# Mutating a nanobody against cyclic pyranopterin monophosphate synthase

The target, bacterial cyclic pyranopterin monophosphate synthase: MLERYALQGAASVGGRAPQAYGKLRAAYDEIVIPERASEAGAAGLTHLSPSGAARMVGVGHKPVIQRQARATARVRMLPETAARVSAASGPKGDVLAVARVAGIMAAKRTPDLIPLCHGIALSQVTVDFAVDVEAGRVTVEATAEANDRTGVEMEAMVAASVAALTVYDMLKAVERGIVIEQIVLLEKSGGRSGHYRRPSPEAGS

The starting nanobody: QVQLVESGGGLVQAGGSLRLSCAASGFDSDSSSIAWYRQAPGKEREWVAAIVFENDTEKYADSVKGRFTISRDNAKNTVYLQMNSLKPEDTAVYYCYVLLDWEYWGQGTQVTVSA

The predicted pose of the binder on its target:
């Protein structure tokens, strides 16, 4: 439990995001998982008290049920750098094998990294990769599962994030200009809010 | 000093073949890969193929798979691009490329495929 780290301050509500943030948020906010209605004017900020103080959201009233979440990250690089990733299949220098382990380990440590998340006993974490050499892209897909009172969205997101950072770290001596382009939740199931699945306007062909 | 020198370009009829060479010098290849890029007039430079020196793994853009073959001379830092079944769409300046401490490009060799 990370209760010692209480953050003072409101989330940035009403502040204007930079142009790039606004476009990115619009693309990914077309389907919003409904928050529980609180009738508060600051609706949507579940980790803040009505006075704006940080808090862990209470979950003691919720049932223990099976929960699953899926997240992805994209890492952009030169095509020939992606070719090196694709070609690395030996017992040494396998970027993806190292990144998989790093992502799995990070998921288990999520409450240490994201202070207001509840501790969860994960039943499964997987981290998989797709390499598109011509596009110069490594796509990470992380899945987390647990039987618990709260969802595992953050565990999947953290796994994808740390796997992507590990891909960067393993390749930075070859290509310093590698970019982690996005980290998004793709899908979740379980809980009272029901299923969530991110629409895929780019992947919808 | 890193140098990349392309050769082998020219004018060819559609359906014909050309073989490009990239003579590379001035670097240690144990952690390198060499790529071919091309640029048609008014378009962005696009990746065509690469060879990973560690195990000679070859990768190709979808537009050239089955028609182009990248290879190298094991005794030299010379990389070849065999281009078969050429189409007018393959008309471009072809560049050899390596990323080491910096980006290094050759001066390019023109390939022109007439209809």
């Amino acid at each position: 439990m990370l209760e010692r780290y209480a953050l003072q301050g409101a989330a940035s509500v009403g502040g204007r995001a930079p142009q790039a943030y606004g476009k990115l948020r619009a693309a990914y906010d077309e389907i919003v998982i409904p928050e529980r209605a609180s009738e508060a004017g600051a609706a949507g900020l579940t980790h803040l008290s009505p006075s704006g103080a940080a808090r862990m959201v209470g979950v003691g009233h919720k049932p223990v049920i099976q929960r699953q979440a899926r997240a992805t990250a994209r890492v952009r690089m030169l095509p020939e750098t992606a070719a090196r990733v694709s070609a690395a299949s030996g017992p040494k220098g396998d970027v993806l094998a190292v990144a998989r382990v790093a992502g799995i380990m990070a998921a288990k440590r999520t409450p240490d990294l994201i202070p207001l998340c509840h501790g969860i006993a994960l039943s499964q974490v997987t981290v998989d990769f797709a390499v598109d050499v011509e596009a110069g892209r490594v796509t990470v897909e992380a899945t987390a599962e647990a039987n618990d009172r709260t969802g595992v969205e953050m565990e999947a997101m953290v796994a994808a994030s740390v796997a992507a950072l590990t891909v960067y770290d393993m390749l930075k001596a070859v290509e310093r200009g590698i970019v982690i382009e996005q980290i998004v939740l793709l899908e979740k199931s379980g809980g009272r809010s029901g299923h969530y699945r991110r629409p895929s306007p780019e992947a919808g062909s | 000093q890193v140098q990349l020198v392309e050769s082998g370009g020219g004018l060819v009829q559609a359906g014909g073949s050309l073989r490009l060479s990239c003579a590379a010098s001035g670097f240690d290849s144990d952690s390198s890969s060499i790529a071919w890029y091309r640029q048609a007039p008014g378009k962005e430079r696009e990746w065509v193929a690469a060879i990973v020196f560690e195990n000679d793994t070859e990768k190709y853009a979808d537009s050239v798979k089955g028609r182009f073959t990248i290879s190298r001379d094991n005794a030299k830092n010379t990389v070849y691009l065999q281009m078969n079944s050429l189409k007018p769409e393959d008309t471009a300046v072809y560049y050899c490329y390596v990323l080491l401490d910096w980006e290094y490009w050759g001066q390019g060799t023109q390939v022109t495929v007439s209809a």

The site centers on a target helix carrying Glu80, Ala83, Arg84 and Ala87. The nanobody's framework residue Tyr37 hydrogen-bonds to target Glu80, while its Trp47 rests against target Pro79, Val133 and Glu134. Of the binding loops, CDR1 and CDR2 approach target Arg84, and CDR3 covers target Leu78 and Glu175.

All structures and outcomes here are computed predictions, not measurements. Numbering runs sequentially along each chain rather than by an antibody scheme. Each trial mutates the nanobody and is compared with the parent sequence, the best design up to that point.

## Trial 1: Asn55Asp and Thr57Asp

Aspartates replace two CDR2 residues: Asn55, which grazes target Ala87, and Thr57, which lies against it. The pair is predicted to destabilize the complex severely. No reliable binding arrangement emerges. Two added charges beside a small nonpolar side chain may be costly here.

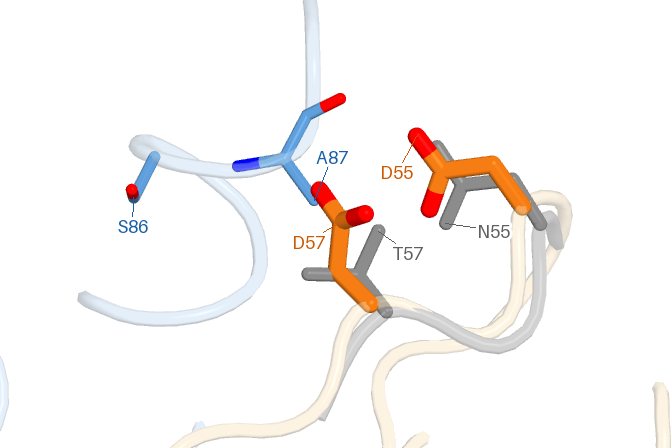
Asn55Asp and Thr57Asp near target Ser86 and Ala87, with old side chains gray, new ones orange and target residues blue. These views use one predicted model apiece and draw its polar contacts as dashes; only those that persist from model to model count as bonds in the text.

## Trial 2: Thr57Asp and Leu99Arg

Aspartate in place of Thr57, the neighbor of target Ala87, now comes with arginine in place of CDR3's Leu99, which contacts target Leu78 and Glu175. Predicted binding is far weaker. The model cannot place this variant confidently, so neither mutation can be singled out.

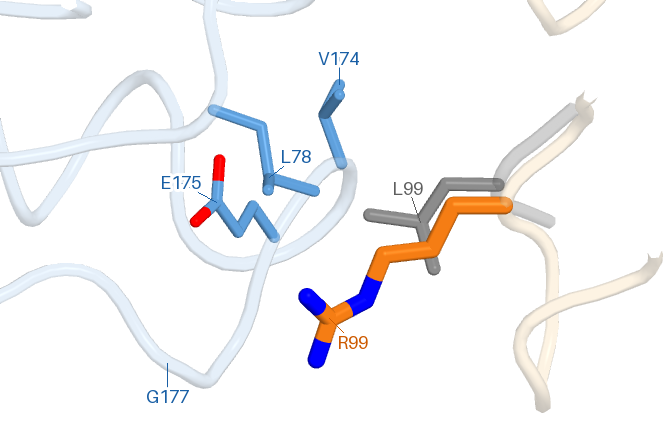
Leu99Arg with target Leu78, Val174, Glu175 and Gly177.

## Trial 3: Ser32Asn and Leu99Ile

Asparagine replaces Ser32, a CDR1 residue that just reaches target Arg84, and isoleucine replaces Leu99 over target Leu78. The complex is predicted to be much less stable, and its geometry becomes uncertain. Isoleucine keeps leucine's nonpolar character but branches nearer the backbone, so shape could matter, as could the change in CDR1.

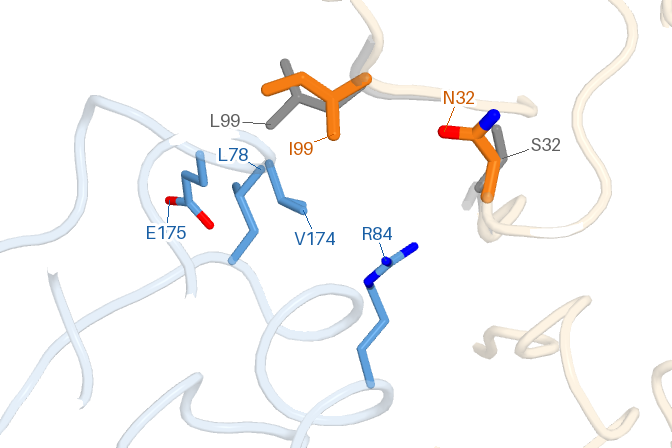
Leu99Ile and Ser32Asn with target Leu78, Arg84, Val174 and Glu175.

## Trial 4: Ser32Glu, Ser33Tyr, Ala35Tyr and Tyr97Asn

Glutamate goes in place of Ser32, tyrosines in place of Ser33 and Ala35, and asparagine in place of Tyr97. Both serines brush target Arg84, and Ser33 also brushes Glu80. Ala35 sits against target Glu80, and CDR3's Tyr97 against Leu78 and Glu80.

This variant is predicted to bind much more weakly, with no dependable placement. Two new rings may crowd target Glu80 just as the cover over Leu78 is removed.

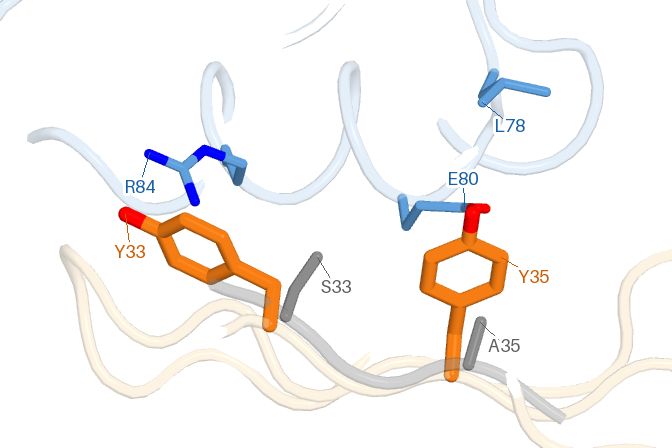
Ser33Tyr and Ala35Tyr with target Leu78, Glu80 and Arg84.

## Trial 5: Val52Tyr and Leu99Arg

Tyrosine replaces CDR2's Val52, which leans on target Ala83 and Arg84, and arginine replaces Leu99 beside target Leu78 and Glu175. Together they are predicted to destabilize the complex greatly. Two nonpolar contacts change at once, but no trustworthy structure shows which matters.

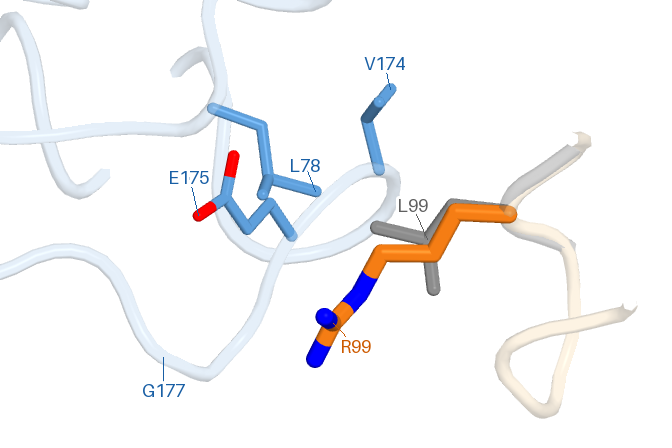
Leu99Arg beside target Leu78, Val174, Glu175 and Gly177.

## Trial 6: Ser31Asn, Ser32Val, Leu99Val and Leu100Val

Asparagine replaces Ser31, which has a backbone hydrogen bond with target Arg84. Valines replace Ser32, Leu99 and Leu100, which respectively skim target Arg84, press on Leu78 and skim Val174. Predicted binding weakens sharply, and the arrangement is unresolved. The shorter CDR3 side chains may fall short of their partners.

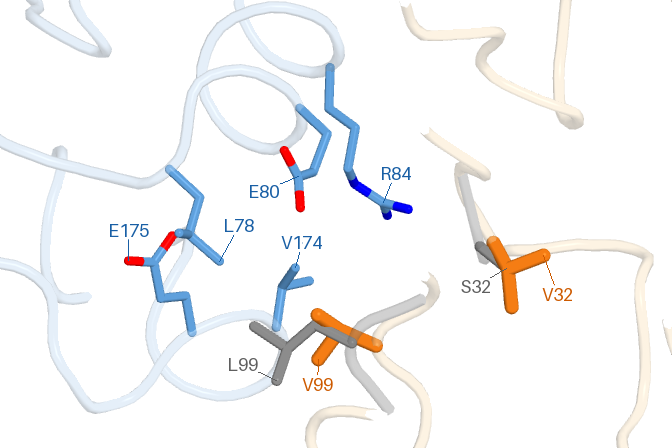
Leu99Val and Ser32Val with target Leu78, Glu80, Arg84, Val174 and Glu175.

## Trial 7: Asp28Thr and Val52Phe

Threonine goes in place of Asp28, a CDR1 residue with no lasting target contact, and phenylalanine in place of Val52, against target Ala83 and Arg84. The pair is predicted to stabilize the complex and becomes the parent sequence.

Phe52 keeps valine's partners, and Trp47 gains contact with target Glu80. Meanwhile, Ala50 leaves target Glu80, Thr57 leaves Ala87, and Lys59 loses its hydrogen bond to target Ser86. The broad ring plausibly covers the helix better, although Thr28, still out of contact, could contribute indirectly.

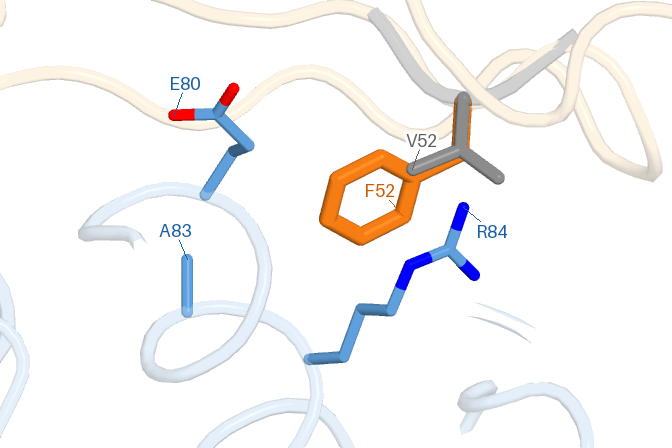
Val52Phe with target Glu80, Ala83 and Arg84.

## Trial 8: Ala35Pro and Asn55Trp

Proline replaces Ala35, now only lightly touching target Glu80, and tryptophan replaces Asn55, at the edge of target Ser89. The variant is predicted to bind more weakly.

Pro35 nevertheless meets target Glu80, and Trp55 spreads over target Arg84, Ala87, Ala88 and Lys92. Added contact need not help: Leu99 loses target Leu78, and proline may strain the nanobody's backbone.

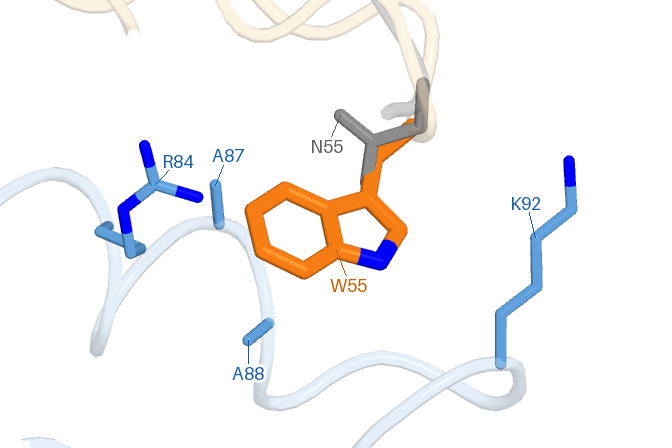
Asn55Trp with target Arg84, Ala87, Ala88 and Lys92.

## Trial 9: Glu54Thr and Tyr97Asp

Threonine replaces CDR2's Glu54, which forms a salt bridge with target Arg84, and aspartate replaces Tyr97 on target Leu78. A large destabilization is predicted, with no clear binding mode. Threonine cannot make the salt bridge, and Asp97 may bring a negative charge too near target Glu80.

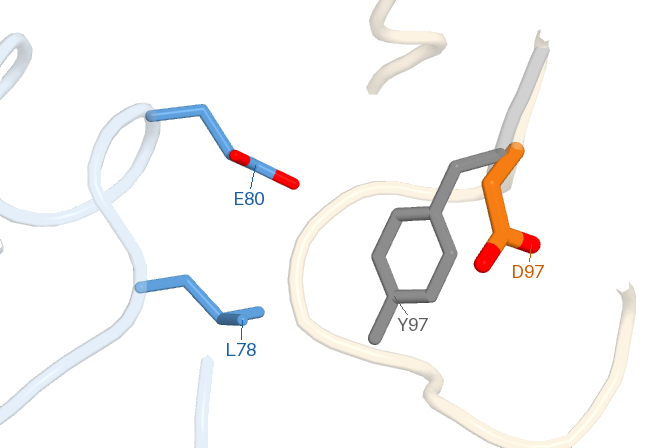
Tyr97Asp with target Leu78 and Glu80.

## Trial 10: Glu54Asp, Thr57Asp, Leu99Arg and Asp101Asn

Aspartates go in place of Glu54 and Thr57, arginine in place of Leu99, and asparagine in place of CDR3's Asp101. In the parent, Glu54 pairs with target Arg84 and Leu99 contacts target Leu78 and Glu175, while the other two have no consistent partners. The variant is predicted to bind more tightly, and all four mutations carry forward.

The nanobody shifts on the target. Asp54 and Asp57 both form salt bridges with target Arg84; Asp54 also meets target Pro91, and Asp57 hydrogen-bonds to target Ser89. Arg99 retains target Leu78, probably through its long carbon chain, and Asn101 grazes target Arg176. Ser32 gains a hydrogen bond to the backbone of target Val174. Trp47 and Ala61 leave target Glu134, and the like-charged Glu46 moves near it.

Surrounding Arg84 with acids is a plausible source of the gain. Yet Asp57 and Arg99 fared badly together in trial 2, so their value appears to depend on the accompanying residues.

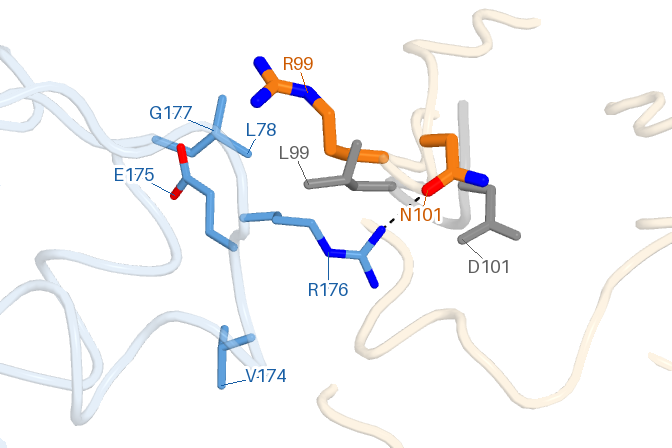
Leu99Arg and Asp101Asn with target Leu78, Val174, Glu175, Arg176 and Gly177.

## Trial 11: Ala50Thr and Asp54Ile

Threonine replaces CDR2's Ala50, back against target Glu80, and isoleucine replaces Asp54, the partner of target Arg84 and Pro91. These mutations are predicted to destabilize the complex heavily, leaving its structure in doubt. Isoleucine gives up a salt bridge, and threonine may be too bulky beside Glu80.

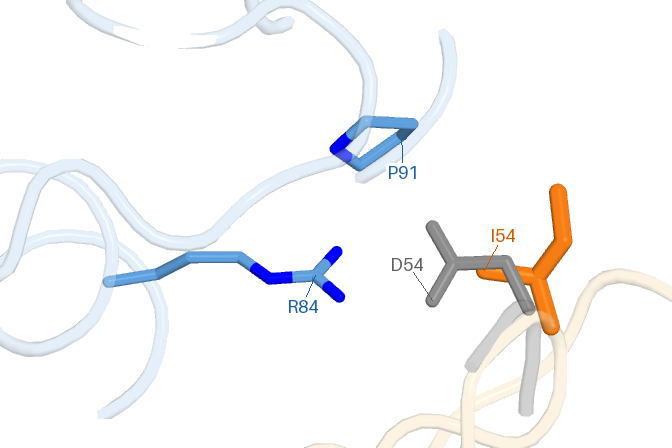
Asp54Ile with target Arg84 and Pro91.

## Trial 12: Ser32Tyr, Ala50Ile, Asp57Lys and Tyr97Phe

Tyrosine replaces Ser32 at target Val174, and isoleucine replaces Ala50 at target Glu80. Lysine replaces Asp57, which bonds to target Arg84 and Ser89, and phenylalanine replaces Tyr97 at target Leu78. Much weaker binding is predicted, without a credible placement. Lys57 could repel Arg84, and Ile50 could crowd Glu80.

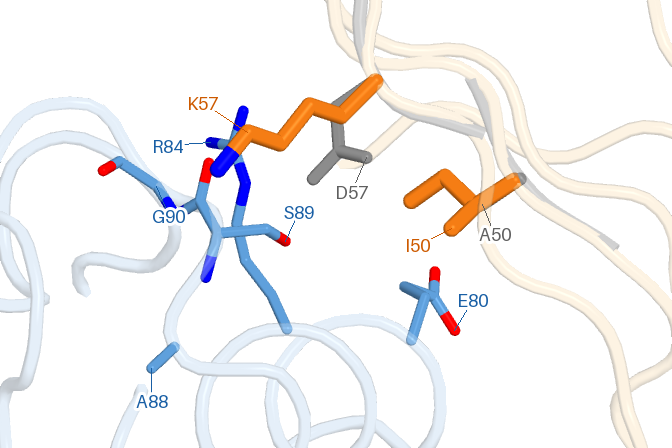
Asp57Lys and Ala50Ile with target Glu80, Arg84, Ala88, Ser89 and Gly90.

## Trial 13: Phe52Ser, Asn55Tyr, Lys59Arg and Tyr97Asp

Serine replaces Phe52, now over target Glu80 and Arg84, and tyrosine replaces Asn55, which hydrogen-bonds to Arg84. Arginine replaces Lys59, which lies along target Ala83 and Arg84 and bonds to Ser89. Aspartate replaces Tyr97 on target Leu78.

The complex is predicted to be far less stable, and the model finds no convincing fit. Removing the rings at positions 52 and 97 probably strips away important packing.

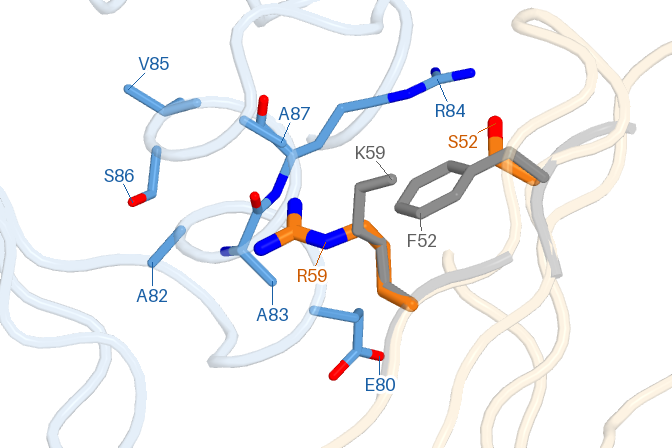
Lys59Arg and Phe52Ser with target Glu80 and the stretch from Ala82 to Ala87.

## Trial 14: Ser33Val and Asn55Asp

Valine goes in place of Ser33, which has no regular contact, and aspartate in place of Asn55, hydrogen-bonded to target Arg84. Predicted binding is essentially unchanged, so the parent stays.

Val33 brushes target Glu80 and Val174, and Asp55 forms another salt bridge with Arg84. However, Asp54 loses target Pro91 and Asp57 loses its bond to target Ser89. One arginine may have little more to offer a third acid.

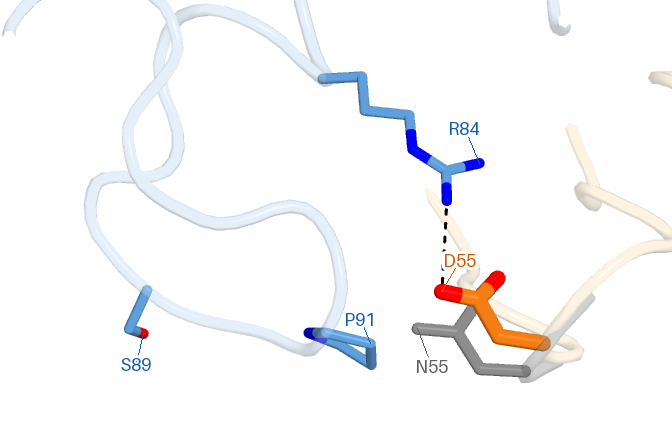
Asn55Asp with target Arg84, Ser89 and Pro91.

## Trial 15: Phe52Ser, Asp54Glu, Tyr97Lys and Arg99Asn

Serine replaces Phe52 and glutamate replaces Asp54, both partners of target Arg84. Lysine replaces Tyr97 and asparagine replaces Arg99, both on target Leu78. The set is predicted to destabilize the complex greatly, and no arrangement is well supported. Glutamate formed a salt bridge in earlier parents, so lost packing seems the likelier cause.

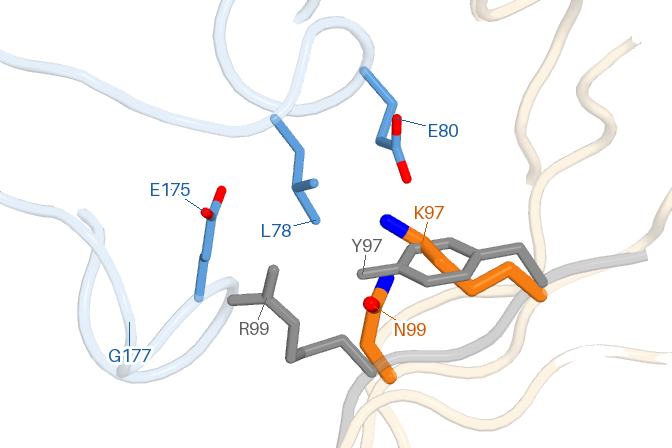
Arg99Asn and Tyr97Lys with target Leu78, Glu80, Glu175 and Gly177.

## Trial 16: Asp57Trp and Lys59Trp

Tryptophans replace Asp57 and Lys59, which both contact target Arg84 and hydrogen-bond to target Ser89. This variant is predicted to bind far more weakly.

Trp57 rests on target Ala87, and Trp59 on target Ala83, Ser86 and Ala87. The old polar bonds vanish, as does Ser32's bond to target Val174, and Asp62 nears the like-charged target Glu134. The added bulk apparently cannot repay these costs.

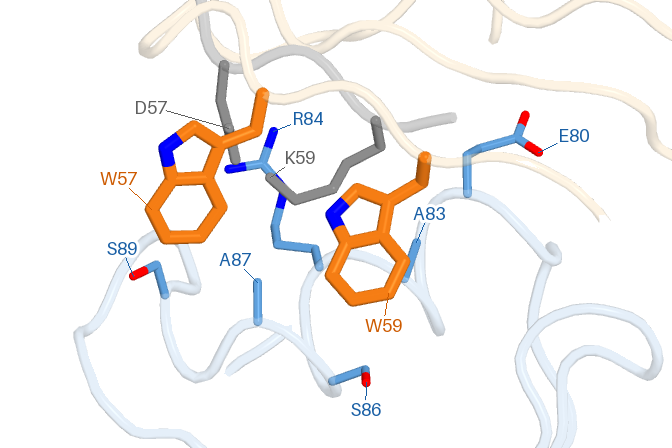
Lys59Trp and Asp57Trp with target Glu80, Ala83, Arg84, Ser86, Ala87 and Ser89.

## Trial 17: Ser32Tyr and Lys59Tyr

Tyrosines replace Ser32, bonded to the backbone of target Val174, and Lys59, beside target Ala83, Arg84 and Ser89. Predicted stability is about the same, and the parent is retained.

Tyr32 lies against target Val174 and hydrogen-bonds to target Arg176, while Tyr59 covers target Ala83, Arg84 and Ala87. These gains may be offset as Asn55 and Asp57 lose their bonds to Arg84.

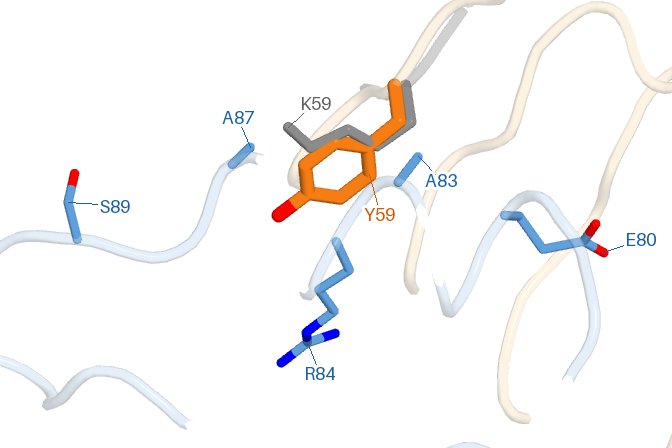
Lys59Tyr with target Glu80, Ala83, Arg84, Ala87 and Ser89.

## The resulting design

The best design comes from trial 10: QVQLVESGGGLVQAGGSLRLSCAASGFTSDSSSIAWYRQAPGKEREWVAAIFFDNDDEKYADSVKGRFTISRDNAKNTVYLQMNSLKPEDTAVYYCYVRLNWEYWGQGTQVTVSA

It carries Asp28Thr, Val52Phe, Glu54Asp, Thr57Asp, Leu99Arg and Asp101Asn. It is predicted to bind much more tightly than the starting nanobody, with moderate confidence in the modelled interface.

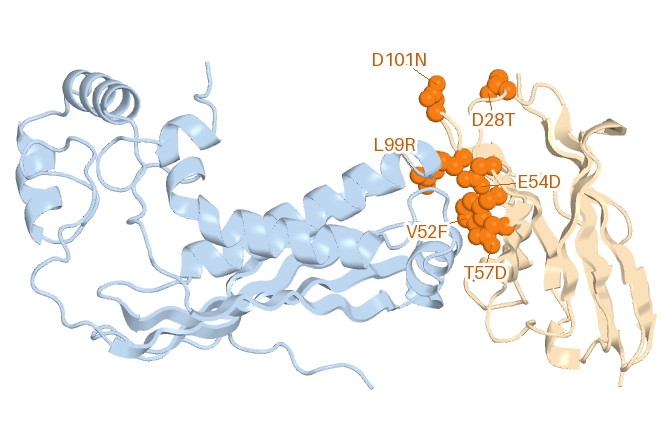
The final complex, with the target pale blue, the nanobody pale orange and side chains that differ from the start as orange spheres.

## What this target wants from a binder

No mutation was tried alone, so these preferences are inferences. The predictions favor a CDR2 built around target Arg84: phenylalanine at nanobody position 52, acids at 54 and 57, and a hydrogen-bonding partner at 55. A third acid brings no evident gain.

Around target Glu80, they favor a small Ala50 beside the framework's Tyr37 and Trp47, two contacts that were never mutated. Target Leu78 appears to need Tyr97 and a long side chain at nanobody position 99. Positions 32 and 59 look more flexible, accepting tyrosines together.

The predictions disfavor combinations that remove the ring at 52 or the acid at 54, replace Tyr97, add bulk near target Glu80, or trade the polar contacts at 57 and 59 for tryptophans.